# Mutating an antibody against a Lentisphaera FHA domain containing protein

Target: MKGIKKHRVAFLDIKRLDEQVQTYKLKEGDTIIGRTKDNSIQLAFPNISRHHSKISFSNETYSIEDLESTNGTYVNGISIAKCVLHPNDVIEIGDTHLFYYEREELIS

Starting antibody Fv, numbered sequentially along each chain: VH: QVQLVESGGGVVQPGRSLRLSCAASGFTFSDYHMHWVRQTPDRGLEWVAIILRYRGKQFYADSVKGRFTISRDNYKNTLYLQMNSLRAEDTAVYFCARTLTGEGTPHFMAYWGQGTLVTVSS VL: DIQMTQSPSTLSASVGDRVTITCRASQSIADRLAWYQQKPGKAPKLLIYKASTLETGVPSRFSGSGSGTEFTLTISGLQPDDFVTYYCLQGGLRSTFGQGTKVEIK

Backbone model:
Amino acid sequence: MKGIKKHRVAFLDIKRLDEQVQTYKLKEGDTIIGRTKDNSIQLAFPNISRHHSKISFSNETYSIEDLESTNGTYVNGISIAKCVLHPNDVIEIGDTHLFYYEREELIS
Amino acid sequence: QVQLVESGGGVVQPGRSLRLSCAASGFTFSDYHMHWVRQTPDRGLEWVAIILRYRGKQFYADSVKGRFTISRDNYKNTLYLQMNSLRAEDTAVYFCARTLTGEGTPHFMAYWGQGTLVTVSS
Amino acid sequence: DIQMTQSPSTLSASVGDRVTITCRASQSIADRLAWYQQKPGKAPKLLIYKASTLETGVPSRFSGSGSGTEFTLTISGLQPDDFVTYYCLQGGLRSTFGQGTKVEIK
Repeated sequence: MKGIKKHRVAFLDIKRLDEQVQTYKLKEGDTIIGRTKDNSIQLAFPNISRHHSKISFSNETYSIEDLESTNGTYVNGISIAKCVLHPNDVIEIGDTHLFYYEREELIS
Repeated sequence: QVQLVESGGGVVQPGRSLRLSCAASGFTFSDYHMHWVRQTPDRGLEWVAIILRYRGKQFYADSVKGRFTISRDNYKNTLYLQMNSLRAEDTAVYFCARTLTGEGTPHFMAYWGQGTLVTVSS
Repeated sequence: DIQMTQSPSTLSASVGDRVTITCRASQSIADRLAWYQQKPGKAPKLLIYKASTLETGVPSRFSGSGSGTEFTLTISGLQPDDFVTYYCLQGGLRSTFGQGTKVEIK
């Protein structure tokens, strides 16, 4: 036995129009997504609410919740209030895609 | 100039398979999401499937999910629709379509092929 | 999935008339609505996207309005080439079309 431990970490690849992909590593605290600078992920565009969506971690899983946004939060093309995220889910907020995925990382 | 040309349509019996192709030219194929849409006189336009440019994620209409597979070959600039377990209600003209923009949402279909006819009959 | 209900199914009009076609979404789609024109034997042509933005080369007699669940296409001063079929589309990852409106000469 090597004594090496692994855990799953989650990421968002953030893609909007002709912009390059930005990768965000999710943490176990809340991740707030919205237009203003006080969000964890700022999407500074007019069709995004000031505080649009929240990603939270509970029971070893990540969930996304719409924060009563003007234009809604969509997961795999379906408008949601709150749902659990699964690997390869596609989140839409305004005109932005956020690709949810997981990797195994070694605990050192 | 953007061009999309569908091929592979024909007459087939229920339960059989067909593969449609859509040859693309006049734009950077890998930069765009691509759709299949079908049409009958009675039902009008029906969206069938999309394949995203980023990570190749695919979504399907419920009527075809589990039977049809959308795919793309960015080297050959070609979009595909593999249609398995065909039913009479799959009879339609099938169009491929390119999105208005290469990125994000919404996924408006801006450029269309002329379509290929698929007839499923016994 | 989001259902799109388009009305009327058929519309009779004369050249020069102003006509309005309505599309209703089963849930809010914000401005993710497009309008298409289709001539017999041809592929659909994009007229309007994002509810109200005219596609390049589309005549200014076409206009779109609405957001959320209710959308309209207006044609001000119908021309002979406008007596064809029109579709709305909601442009989510899982797109859906309305059932179409045929505009016929009176």

The structures and binding effects here are a prediction model's best guesses, not measurements.

## Heavy-chain Glu103Pro and Thr105Val

In CDR-H3, Glu103 rests on target Leu17, while Thr105 touches target Glu92 and His97 and hydrogen-bonds to the Gly94 and Asp95 backbone. Swapping in proline and valine is predicted to be very damaging. No reliable binding pose emerges, perhaps because proline constrains the loop or valine lacks threonine's hydroxyl. The starting antibody remains the working design.

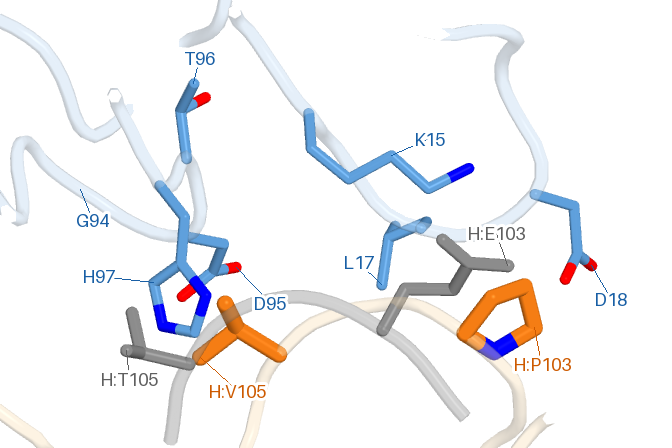
Heavy-chain Glu103Pro and Thr105Val overlaid on the earlier pose near target Leu17, Gly94 and Asp95, with old side chains gray, new ones orange and target residues blue. In every panel, a dashed line is a polar contact in that particular model; only those that persist from model to model count as bonds in the text.

## Heavy-chain Arg53Tyr and light-chain Ala30Arg

Arg53, in CDR-H2, sits beside another positive charge, target Lys15. Ala30, in CDR-L1, touches target Asn71.

The variant is expected to be a stronger binder and becomes the working design. Tyr53 packs against Lys15 and hydrogen-bonds to it, while Arg30 bonds to the Asn71 backbone. Both charge relief and added hydrogen bonds may help.

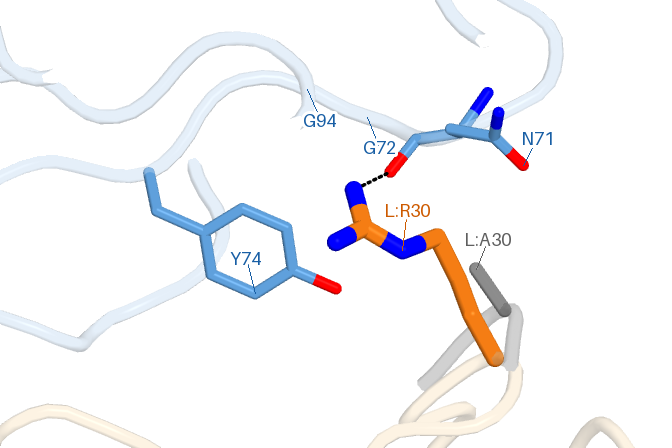
Light-chain Ala30Arg beside target Asn71, Gly72 and Tyr74.

## Heavy-chain Leu52Ile, Tyr54Leu and Gly102Thr

Leu52 lies against target Val90 and Phe99. Tyr54 hydrogen-bonds to target Asp13 and touches Val21 and Phe99, and Gly102 grazes target Leu17.

A much weaker binder is predicted, and the mutations are dropped. The model cannot place it confidently. Losing the ring at 54 is one possible cause.

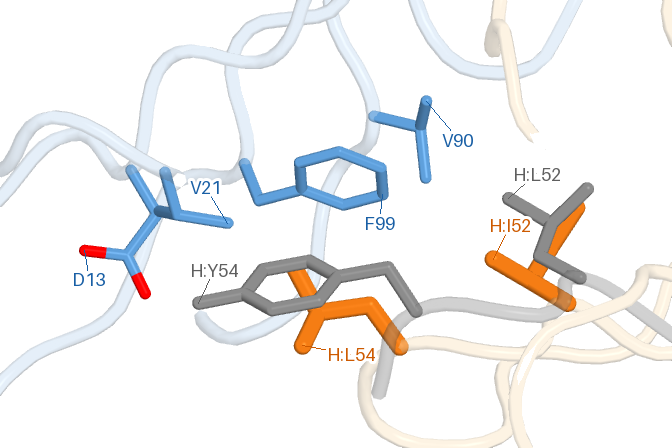
Heavy-chain Tyr54Leu and Leu52Ile near target Asp13, Val21, Val90 and Phe99.

## Heavy-chain Gly104Pro with light-chain Ser28Ile and Arg32Lys

Gly104 brushes target Asp95 and His97, Ser28 brushes target Tyr74, and Arg32 forms a salt bridge with target Glu92.

The mutations are predicted to be tolerated, with no real gain, so the working design stays. Pro104 meets target Lys15, Arg16 and His97, and the Ile28 backbone bonds to Tyr74, but Lys32 loses the salt bridge. These effects may cancel.

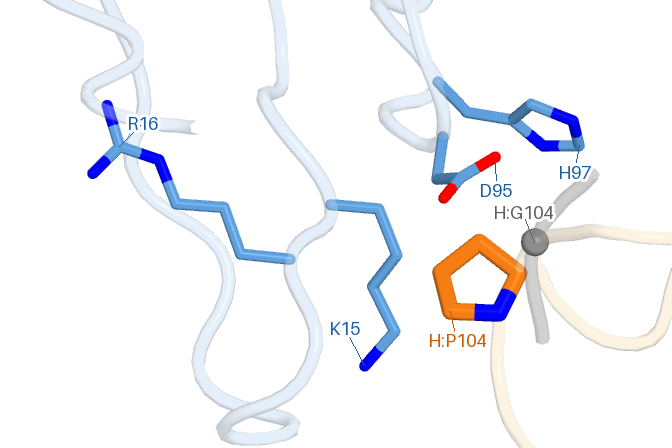
Heavy-chain Gly104Pro beside target Lys15, Arg16, Asp95 and His97.

## Heavy-chain Leu52Trp and Tyr54Phe

Leu52, against target Val90 and Phe99, grows into tryptophan, while Tyr54, hydrogen-bonded to target Asp13, loses its hydroxyl.

This pair is predicted to be damaging and is set aside. Trp52 trades Phe99 for target His97, and heavy-chain His107 loses its hydrogen bond to that histidine, suggesting crowding. Phe54 gives up the Asp13 bond but adds contact with target Lys15.

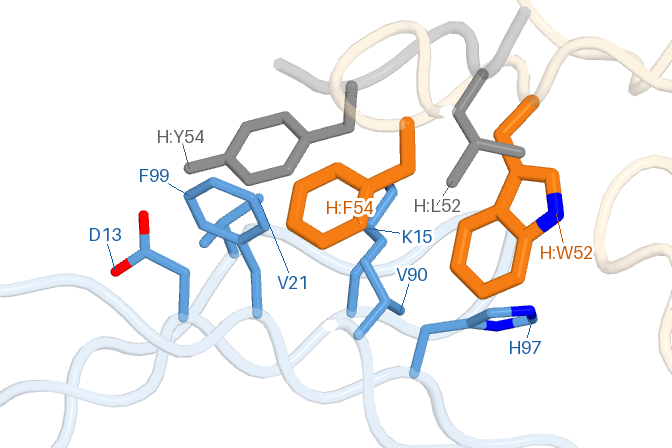
Heavy-chain Leu52Trp and Tyr54Phe near target Asp13, Val90, His97 and Phe99.

## Heavy-chain Tyr54Phe and His107Tyr with light-chain Ile29Asn

Tyr54 hydrogen-bonds to target Asp13, and His107 to target His97. Ile29 has no consistent contact.

The result is expected to be a much stronger binder, and all three mutations carry forward. In a shifted pose, Phe54 adds target Lys15 and His97 to its packing, and Tyr107 hydrogen-bonds to target Glu92. Asn29 touches target Ile78 and bonds to the Gly77 and Ser79 backbone, where its amide plausibly supplies an anchor that isoleucine could not.

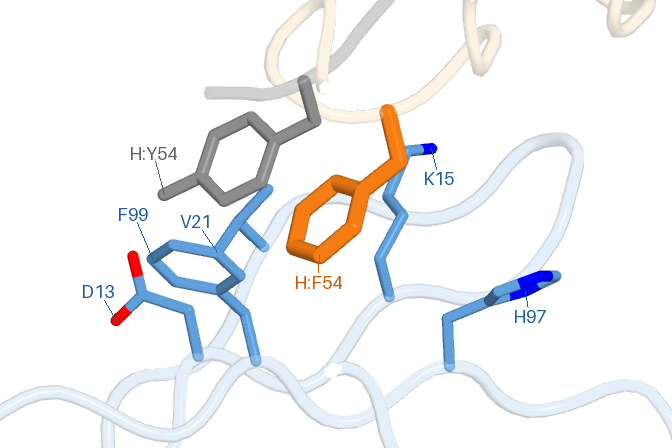
Heavy-chain Tyr54Phe among target Asp13, Lys15, Val21, His97 and Phe99.

## Heavy-chain Arg55Leu, Gly56Asp and Thr101Ile

Arg55 makes a salt bridge with target Asp13 and leans on Phe99. Neither Gly56 nor Thr101 steadily touches the target.

Together, the mutations are predicted to be advantageous and join the working design. Leu55 keeps the Phe99 contact, which heavy-chain Lys57 gains and Phe54 loses. Asp56 and Ile101 stay clear of the target. The salt bridge appears dispensable, but the contacts do not explain the gain.

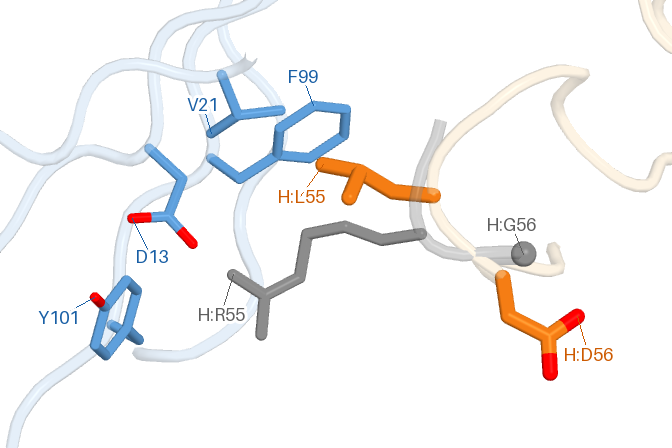
Heavy-chain Arg55Leu and Gly56Asp near target Asp13, Val21 and Phe99.

## Heavy-chain Lys57Phe and light-chain Gly92Trp

Lys57 rests on target Phe99, and Gly92, in CDR-L3, just reaches target Gly77.

Making both aromatic is predicted to be severely damaging, so neither is kept. There is no dependable pose to inspect, though tryptophan may be too large for a glycine's space.

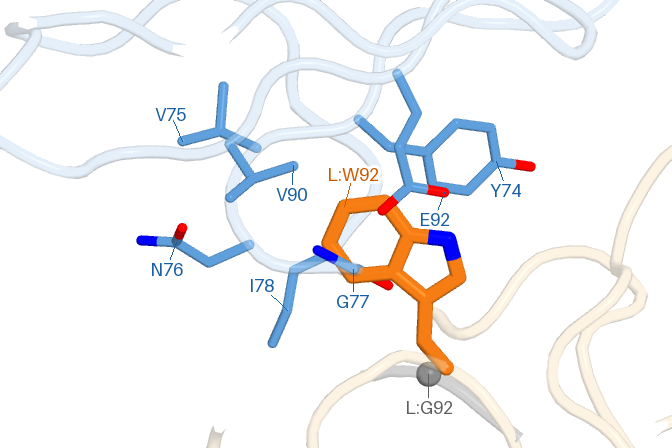
Light-chain Gly92Trp overlaid on the earlier pose near target Tyr74, Asn76 and Gly77.

## Heavy-chain Tyr107Asn and light-chain Arg30Leu

Tyr107 now hydrogen-bonds to target Glu92 and His97. Arg30 bonds to the backbone of target Thr70 and Asn71 and packs against Gly72, Tyr74 and Ser79.

This variant is expected to be a weaker binder and is discarded. Asn107 hardly reaches Glu92, and Leu30 retains only Tyr74 and Ser79. Both sites probably benefit from long side chains with polar tips.

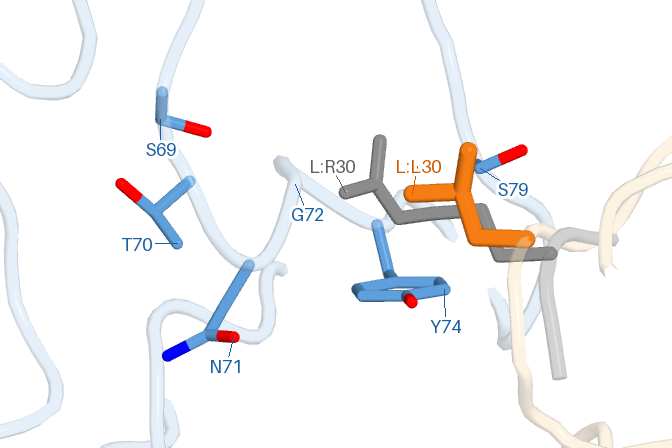
Light-chain Arg30Leu near target Thr70, Asn71, Tyr74 and Ser79.

## Heavy-chain Tyr53Phe and Leu55Val with light-chain Gly92Met

Tyr53 packs against target Lys15 and Leu55 against target Phe99, while Gly92 skims target Gly77.

A far weaker binder is expected, leaving the working design unchanged. Phe53 and Val55 keep those partners, and Met92 reaches target Tyr74. However, the pose shifts, and light-chain Asn29 loses target Gly77 and Ile78. Added bulk at 92 may push that anchor away.

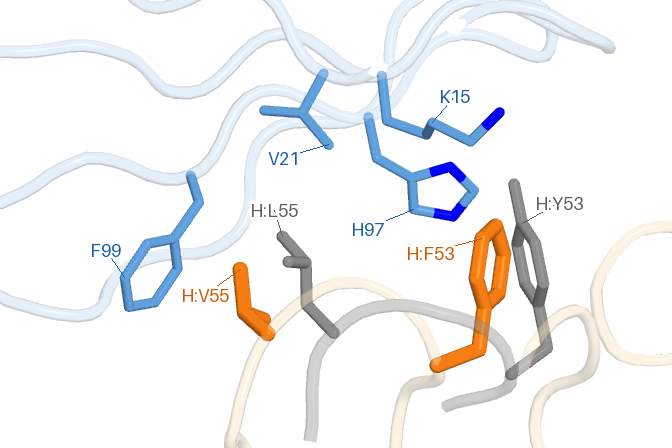
Heavy-chain Tyr53Phe and Leu55Val near target Lys15, Val21 and Phe99.

## Heavy-chain Glu103Leu and Thr105Phe with light-chain Arg32Val

Glu103 sits near the like-charged target Asp18. Thr105 touches target Glu92 and hydrogen-bonds with Gly94 and Asp95. Arg32 packs on target Tyr74, bonds to the Gly77 backbone and salt-bridges Glu92.

The combination is predicted to be advantageous and becomes the working design. Leu103 lies against target Leu17 and Asp18, presumably easing repulsion. Phe105 covers Tyr74, Gly77 and Glu92 while keeping its backbone bond to Asp95. Val32 touches only Tyr74, and may leave room for the new ring.

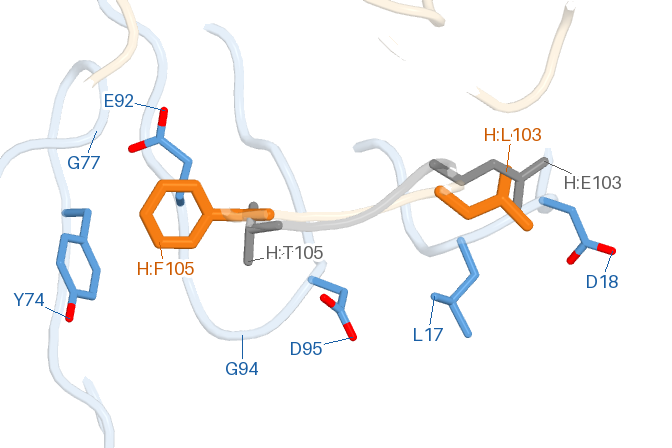
Heavy-chain Glu103Leu and Thr105Phe near target Leu17, Asp18, Tyr74 and Glu92.

## Heavy-chain His33Asp and Phe54Tyr with light-chain Arg30Pro

His33 grazes target His97, Phe54 packs on target Lys15 and His97, and Arg30 hydrogen-bonds to target Thr70 and Tyr74.

These mutations are predicted to be highly damaging and are not retained. The model finds no convincing pose. Tyrosine served at 54 earlier, so suspicion falls more on the new charge at 33 or on proline, which cannot make arginine's bonds.

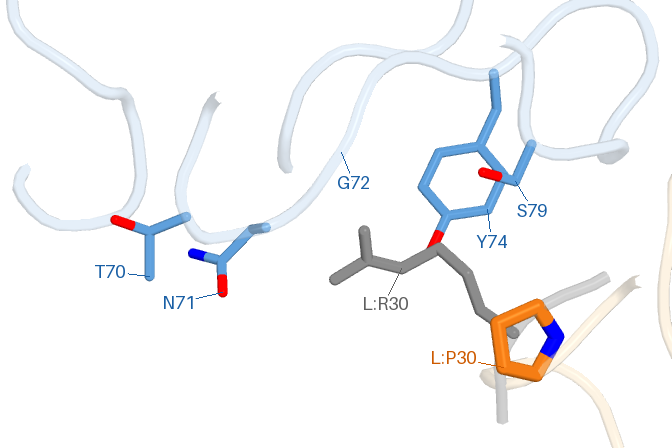
Light-chain Arg30Pro overlaid on the earlier pose near target Thr70, Asn71 and Tyr74.

## Heavy-chain Leu103Val with light-chain Val32Trp and Leu93Ser

Leu103 touches target Leu17 and Asp18, and Val32 touches target Tyr74. Leu93 packs on target Asn76, and their backbones share a hydrogen bond.

The variant is expected to be a much weaker binder and is left behind. Its placement is uncertain. Tryptophan might crowd heavy-chain Phe105, while trimming both leucines could cost packing.

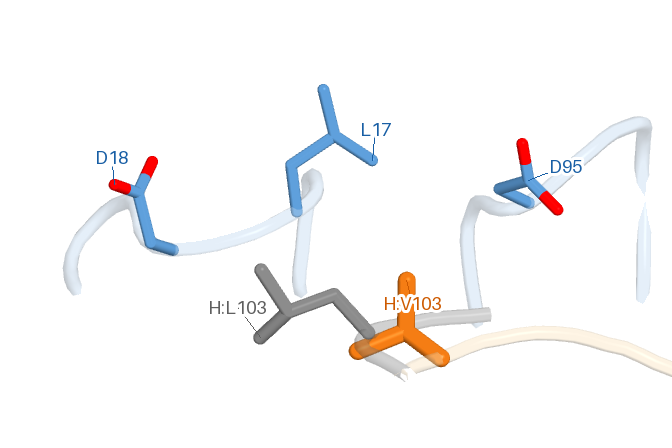
Heavy-chain Leu103Val overlaid on the earlier pose near target Leu17, Asp18 and Asp95.

## Heavy-chain Leu103Arg and Phe105Leu with light-chain Arg30Lys

Leu103 rests on target Leu17 and Asp18, Phe105 spans target Tyr74, Gly77 and Glu92, and Arg30 contacts target Thr70, Asn71, Tyr74 and Ser79.

Predicted to be damaging, this set is not adopted. Arg103 gains a salt bridge with Asp18, but Leu105 loses Gly77 and the backbone bond to target Asp95. Lys30 keeps only Ser79, and light-chain Asn29 loses its bonds to the target backbone. The losses seem to outweigh the new charge pair.

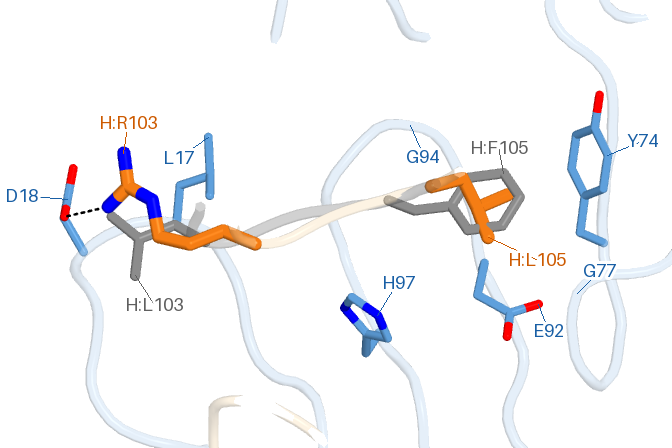
Heavy-chain Leu103Arg and Phe105Leu near target Leu17, Asp18, Tyr74 and Glu92.

## Heavy-chain Tyr53Met and Leu103Phe

Tyr53 packs against target Lys15 and hydrogen-bonds to the Leu17 backbone, while Leu103 touches target Leu17 and Asp18.

The pair is expected to make a weaker binder, so the working design stands. Met53 has no lasting contact. Phe103 spreads across target Lys15, Arg16, Leu17, Asp95 and His97, but this broader packing apparently does not make up for the lost tyrosine.

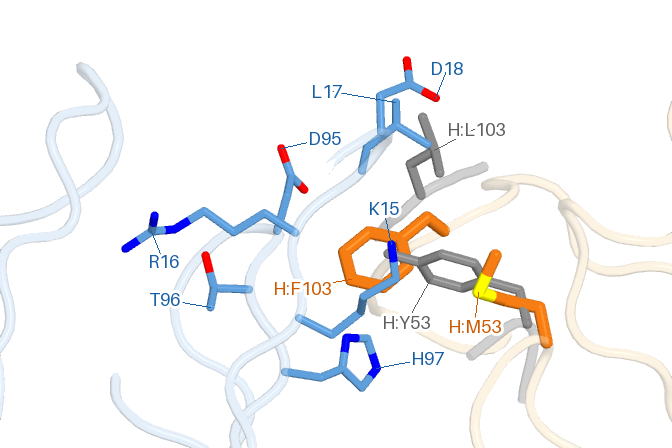
Heavy-chain Tyr53Met and Leu103Phe near target Lys15, Leu17, Asp95 and His97.

## The final design and what this target wants

The best design is the one completed by heavy-chain Glu103Leu and Thr105Phe with light-chain Arg32Val. It has a confidently modelled interface and is expected to be a much stronger binder than the starting antibody.

Final sequence: VH: QVQLVESGGGVVQPGRSLRLSCAASGFTFSDYHMHWVRQTPDRGLEWVAIILYFLDKQFYADSVKGRFTISRDNYKNTLYLQMNSLRAEDTAVYFCARTLIGLGFPYFMAYWGQGTLVTVSS VL: DIQMTQSPSTLSASVGDRVTITCRASQSNRDVLAWYQQKPGKAPKLLIYKASTLETGVPSRFSGSGSGTEFTLTISGLQPDDFVTYYCLQGGLRSTFGQGTKVEIK

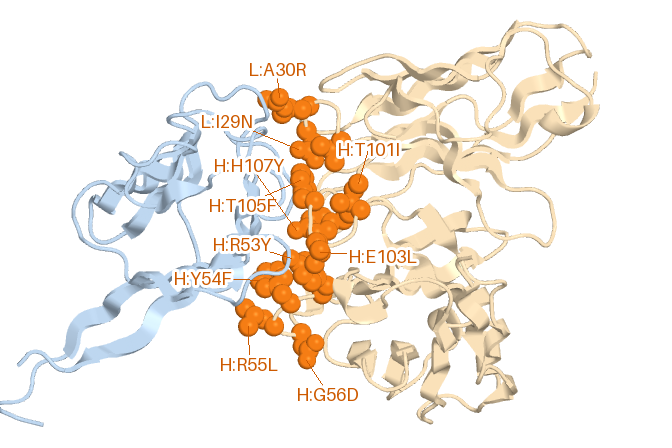
The final complex, with the target pale blue, the antibody pale orange and mutated side chains as orange spheres.

Because the mutations came in groups, individual preferences are inferences. On the heavy chain, the predictions favor Tyr53 and Phe54 around target Lys15, Leu55 against target Asp13 and Val21, and Leu103 by target Leu17 and Asp18. They also favor Phe105 over target Tyr74, and Tyr107 hydrogen-bonding to target Glu92 and His97.

On the light chain, they favor polar Asn29 and Arg30 gripping the target backbone at Gly77, Ser79 and Thr70, with compact Val32 against target Tyr74 and Leu93 on target Asn76.

The predictions argue against like charges near target Lys15 or Asp18, extra bulk at heavy-chain 52 or light-chain 92, tryptophan at light-chain 32, and proline at heavy-chain 103 or light-chain 30. Overall, they favor close packing and well-placed hydrogen bonds over salt bridges.